# Designing a minibinder against a DUF2383 domain-containing protein

A methionine beside a leucine on one helix marks the site on this target, a DUF2383 domain-containing protein from Eubacteriales. All structures and outcomes here are computed, not measured.

Target sequence: MQDTELLQFVHETAEMGIEGLQNVVGQADDRLRESIHSQISEYENISRRSAQMLRSKGETPKEPALMARVSSEVMSTVQTLADPSSSKIAEMVIKGNQMGITKGLKHLHDYAGNDSQVRSLAEELLATEQSNVEQMKPFL

Starting minibinder, 68 residues: SELERRIERYSNGLEPFQREYDARAADDGDGDDDDDADELDMLRDQLEIAYDALDWLRELLERRRAAQ

Each round changes the best binder so far, called the incumbent. Changed residues always belong to the binder.

Round 1. The changes are Leu14 to Trp, Phe17 to Glu, Asp52 to Glu and Leu54 to Met. The starting design has no reliable placement on the target, so its contacts are unknown. The binder with these changes is predicted to underperform the incumbent. It too lacks a reliable placement, leaving the result unexplained.

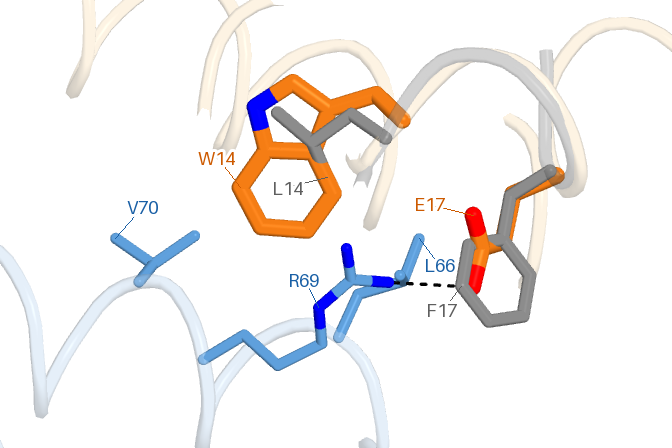
Phe17 to Glu and Leu14 to Trp near target Leu66, Arg69 and Val70, with the old binder overlaid on the new pose, old side chains gray, new ones orange and target residues blue. These views use one predicted model apiece and draw its polar contacts as dashes; the text follows the consensus of the predictions, so the two can differ.

Round 2. This round takes Tyr10 to Trp, Asp41 to Ser, Leu47 to Gly and Leu60 to Ile, none with known contacts. In silico, the set should lower affinity for the target. Placement stays uncertain, though glycine may weaken the binder's second helix.

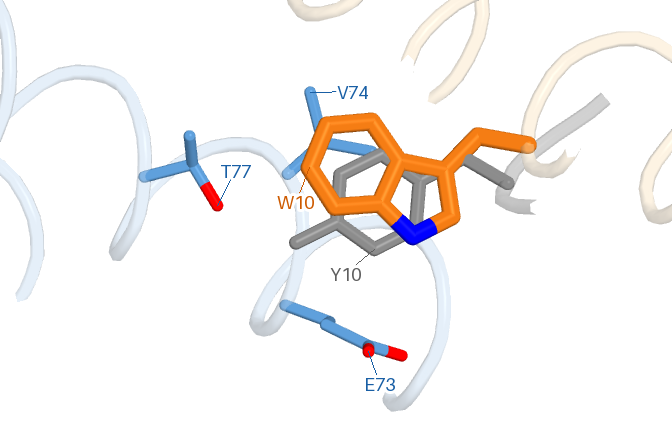
Tyr10 to Trp, with target Glu73, Val74 and Thr77.

Round 3. Leu3 to Tyr and Tyr10 to Pro both fall in the first helix, again without known contacts. Afterward, the binder is expected to hold the target more loosely than the incumbent does. No dependable interface appears, and proline probably disturbs the helix.

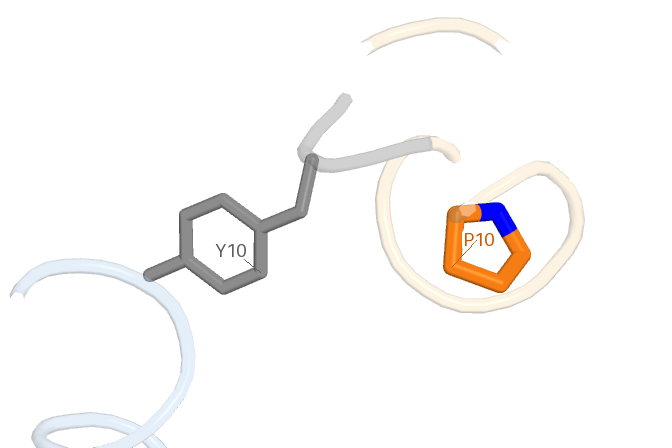
Tyr10 to Pro in overlay, with no target residue near enough to draw.

Round 4. Asp41 to Glu and Asp45 to Asn alter two second-helix acids whose partners are unknown. This binder is predicted to fall short of the incumbent. There are no trustworthy contacts to explain why.

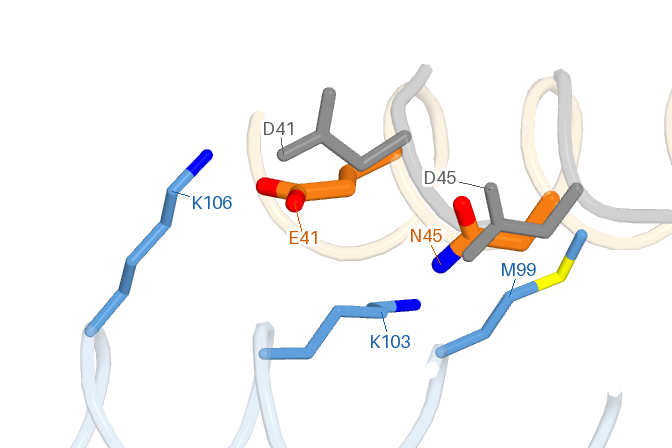
Asp41 to Glu and Asp45 to Asn, with target Met99, Lys103 and Lys106.

Round 5. Still on the unplaced starting design, the changes are Asp35 to Glu, Met42 to Leu, Gln46 to Leu and Leu54 to Lys. By computation, they should reduce affinity. The binding mode remains unresolved, as does the cause.

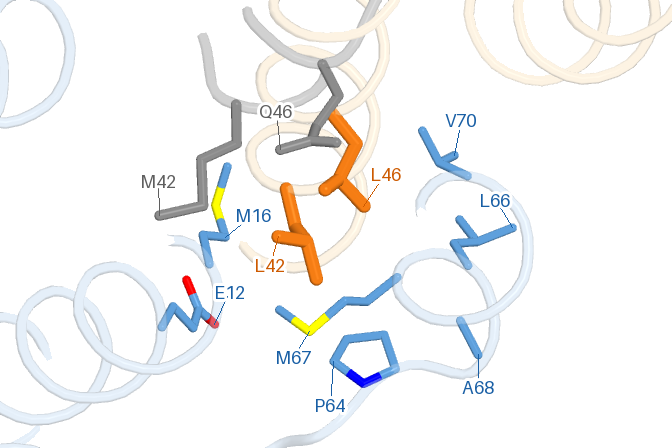
Gln46 to Leu and Met42 to Leu, with target residues including Glu12, Met16, Leu66 and Met67.

Round 6. Ile49 to Trp and Asp52 to Gln lie about a turn apart on the second helix, with no established contacts. After these changes, the modelled binder holds the target more tightly than the incumbent does, and replaces it. A credible pose appears: Trp49 rests against target Met16, Met67 and Val70, while Gln52 meets target Lys95 and Met99 and hydrogen-bonds to the backbone of Gly96. The large ring plausibly anchors the binder among nonpolar side chains, though neither change is tested alone.

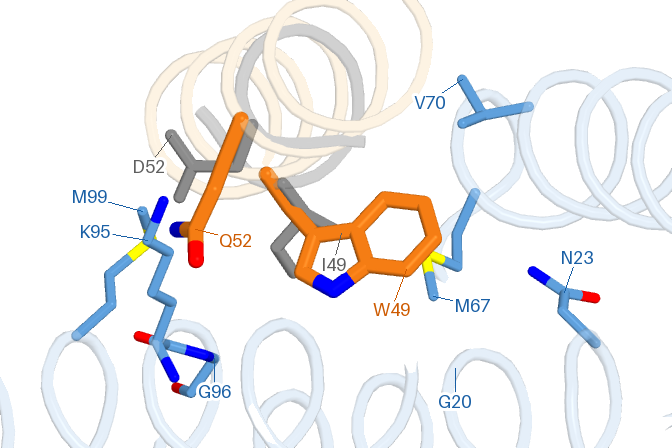
Ile49 to Trp and Asp52 to Gln in overlay, with target residues including Met67, Val70, Lys95 and Met99.

Round 7. The changes are Asp45 to Ser and Gln46 to His. Asp45 forms a salt bridge with target Lys103, and Gln46 hydrogen-bonds to the target backbone at Ala65, Leu66 and Met67. The variant is predicted to underperform the incumbent by a wide margin. Its pose becomes uncertain, suggesting that one or both polar links help position the helix.

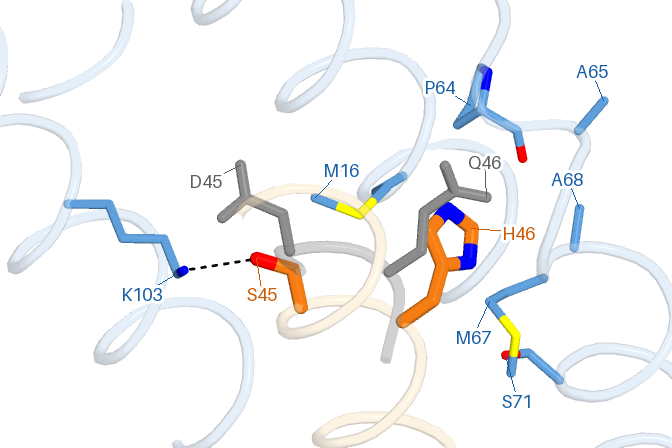
Gln46 to His and Asp45 to Ser, with target residues including Ala65, Met67 and Lys103.

Round 8. Arg6 to Leu comes with Ala53 to Ile. Arg6 hydrogen-bonds to target Ser76 and lies against Leu81, while Ala53 only grazes target Val74 and Met92. In silico, the pair should raise affinity, and both are kept. The pose shifts, with Leu6 on target Thr77 and Ile53 seated against Val74 and Met92. Fuller nonpolar packing is the likely reason.

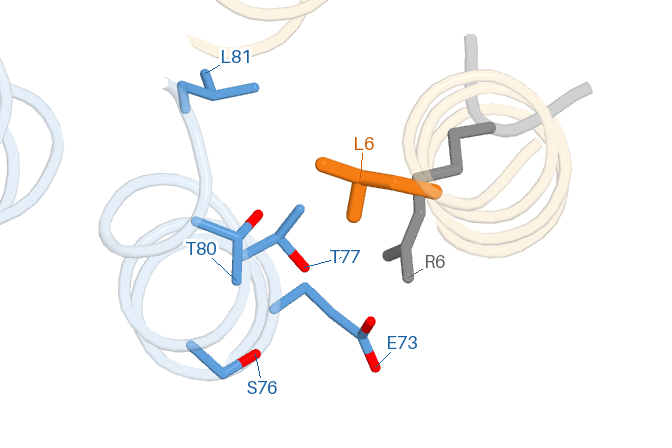
Arg6 to Leu, with target Glu73, Ser76, Thr77, Thr80 and Leu81.

Round 9. Leu3 to Val and Asp41 to Ile replace residues that only brush target Leu81 and Lys103, respectively. The binder is then expected to hold on far more loosely than the incumbent does. It no longer docks reliably, a loss those faint contacts do not explain.

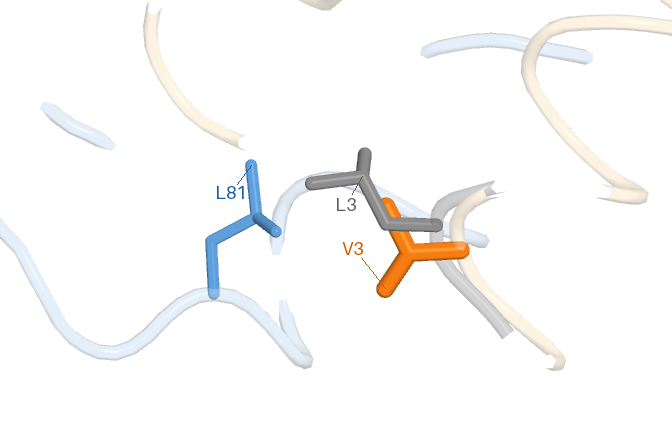
Leu3 to Val, overlaid on the earlier pose, with target Leu81.

Round 10. Leu6 to Asp and Leu47 to Ala replace leucines resting on target Thr77 and Leu66, respectively. This binder is predicted to underperform the incumbent. Asp6 still reaches Thr77, but Ala47 has no lasting contact. Lost packing, or an acid near target Glu73, could be responsible.

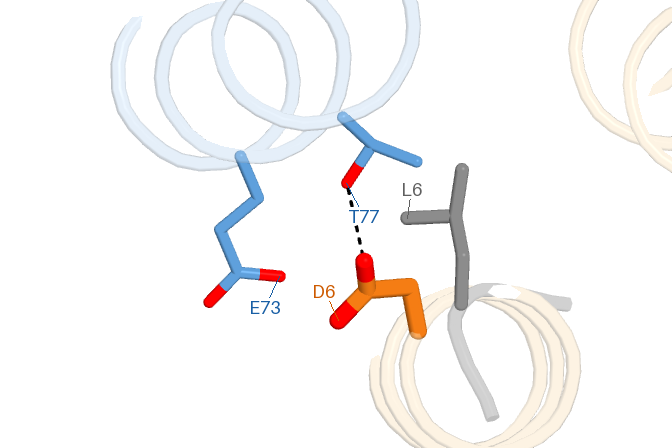
Leu6 to Asp, with target Glu73 and Thr77.

Round 11. The changes are Arg9 to Lys, Ala50 to Val, Asp55 to Glu and Glu59 to Gln. Arg9 forms a salt bridge with target Glu73, both acids pair with target Lys88, and Ala50 skims target Val70. In silico, the set should lower affinity sharply. No reliable pose remains, perhaps because charge pairs are disturbed or valine crowds the interface.

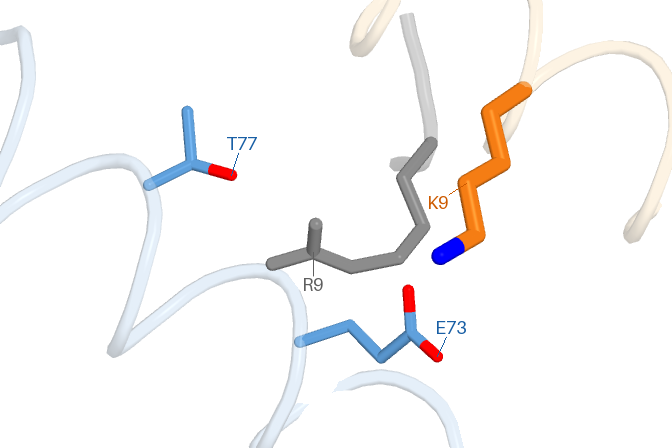
Arg9 to Lys, with target Glu73 and Thr77.

Round 12. This round takes Gly13 to Ala, Asp38 to Leu, Glu39 to Arg and Leu57 to Met. Asp38 grazes target Met1 and His107, Glu39 pairs with target Lys62, and the others lack consistent contacts. Afterward, the modelled binder grips more tightly than the incumbent, so all four carry forward. Leu38 lies on target Phe9, Arg39 bridges to target Glu12 despite nearby Lys62, Met57 meets target Thr77, and Ala13 brushes target Arg69 and Val70. Shedding two acids beside an acidic target helix may help, as may alanine's helix preference.

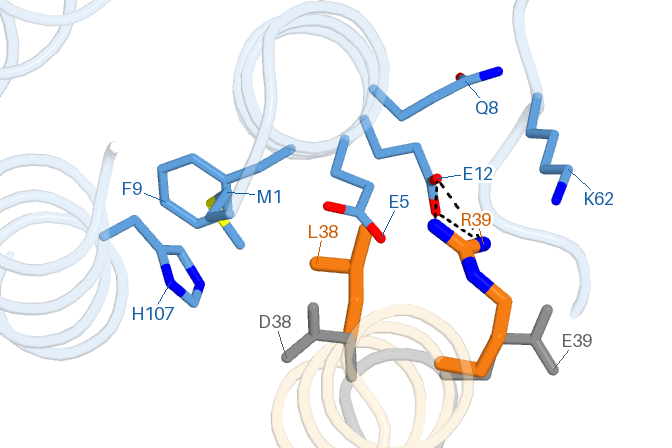
Asp38 to Leu and Glu39 to Arg, with target residues including Phe9, Glu12 and Lys62.

Round 13. The changes are Tyr10 to Val, Asp34 to Gly, Arg39 to Glu and Gln52 to Ala. On the target, Tyr10 covers Val70 and Val74, Asp34 abuts Glu5, Arg39 pairs with Glu12, and Gln52 meets Met92 and Lys95. The variant is predicted to trail the incumbent. Val10 touches target Glu73 instead, Glu39 returns to target Lys62, and Gly34 and Ala52 keep only faint contacts. The smaller side chains probably give up useful packing.

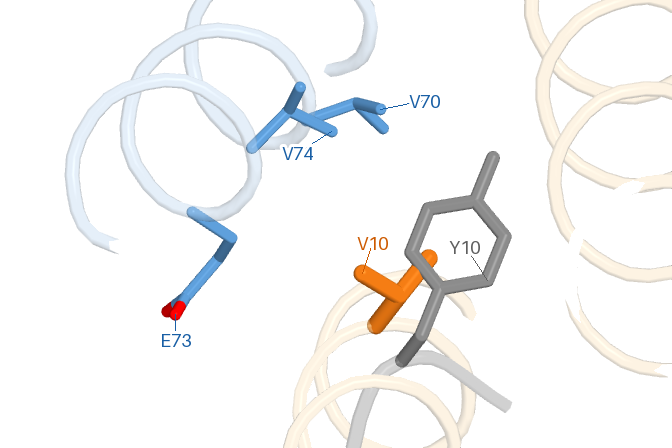
Tyr10 to Val, with target Val70, Glu73 and Val74.

Round 14. Asp41 to Glu accompanies Met57 to Ser. Asp41 now forms a salt bridge with target Lys103, and Met57 rests on target Thr77. By computation, the pair should raise affinity, and both are kept. Glu41 lies against Lys103 and hydrogen-bonds to target His107, while Ser57 hardly reaches the target. Glutamate's extra length may help, although the same change accompanies a loss in round 4, with another companion change and no settled pose.

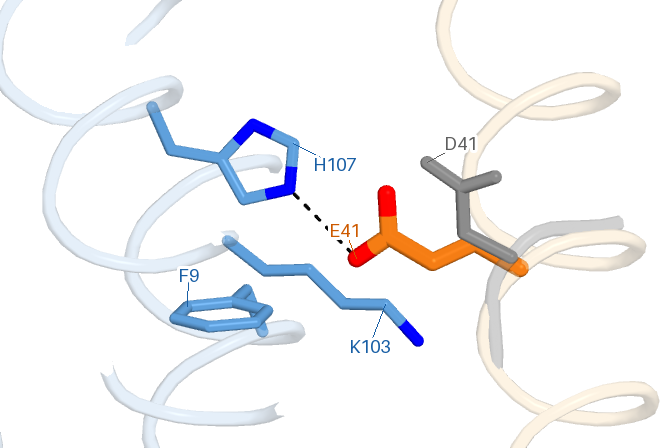
Asp41 to Glu, with target Phe9, Lys103 and His107.

Round 15. The changes are Arg44 to Glu and Gln46 to His. Arg44 sits near the like charge of target Lys103, and Gln46 still bonds to the target backbone. With these changes, the binder is expected to hold on more loosely than the incumbent does. Glu44 gains a salt bridge to Lys103, and His46 keeps glutamine's packing but loses its hydrogen bonds. That loss probably outweighs the new bridge, consistent with round 7.

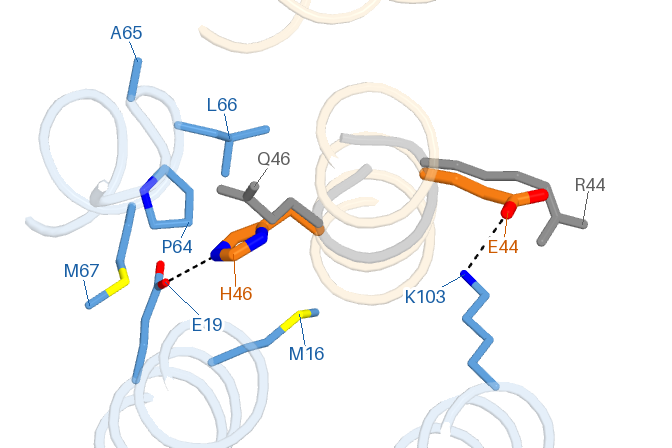
Gln46 to His and Arg44 to Glu, with target residues including Ala65, Leu66, Met67 and Lys103.

Round 16. Leu6 to Gln comes with Gln52 to Ser. Leu6 contacts target Ser76, Thr77 and Thr80, and Gln52 contacts target Met92 and Lys95. This binder is predicted to underperform the incumbent. Gln6 keeps the same neighbours, while Ser52 only grazes Met92. Shorter reach at 52 or added polarity at 6 may account for it.

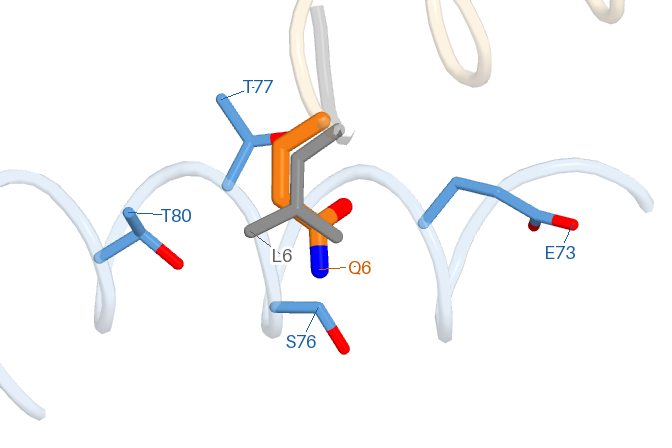
Leu6 to Gln, with target Glu73, Ser76, Thr77 and Thr80.

The best design comes from round 14 and is predicted to bind far better than the start, with a confidently modelled interface. It carries Leu6, Ala13, Leu38, Arg39, Glu41, Trp49, Gln52, Ile53 and Ser57.

Final sequence: SELERLIERYSNALEPFQREYDARAADDGDGDDDDDALRLEMLRDQLEWAYQILDWSRELLERRRAAQ

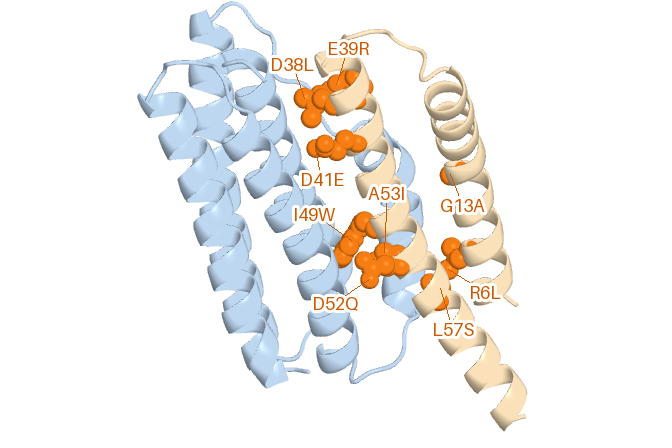
The final complex, with the target pale blue, the binder pale orange and side chains that differ from the start as orange spheres.

The predictions favor a nonpolar centre on the binder's second helix: a large aromatic at 49 against target Gly20, Val24, Met67 and Met92, supported by Ile53 and Trp56 around Met92. They also favor leucines at 6, 38 and 47, facing target Thr77, Phe9 and Leu66 respectively, and tyrosine at 10 over target Val70 and Val74.

Around this packing, they favor polar side chains with suitable reach: glutamine at 46 for the target backbone, glutamine at 52 for target Met92 and Lys95, arginine at 39 for target Glu12, and acids at 41, 45 and 59 for target His107, Lys103 and Lys88. Because the changes come in groups, each preference is an inference. The predictions argue against histidine at 46, small residues at 10, 47 or 52, polar replacements for Leu6, and new prolines or glycines within the helices.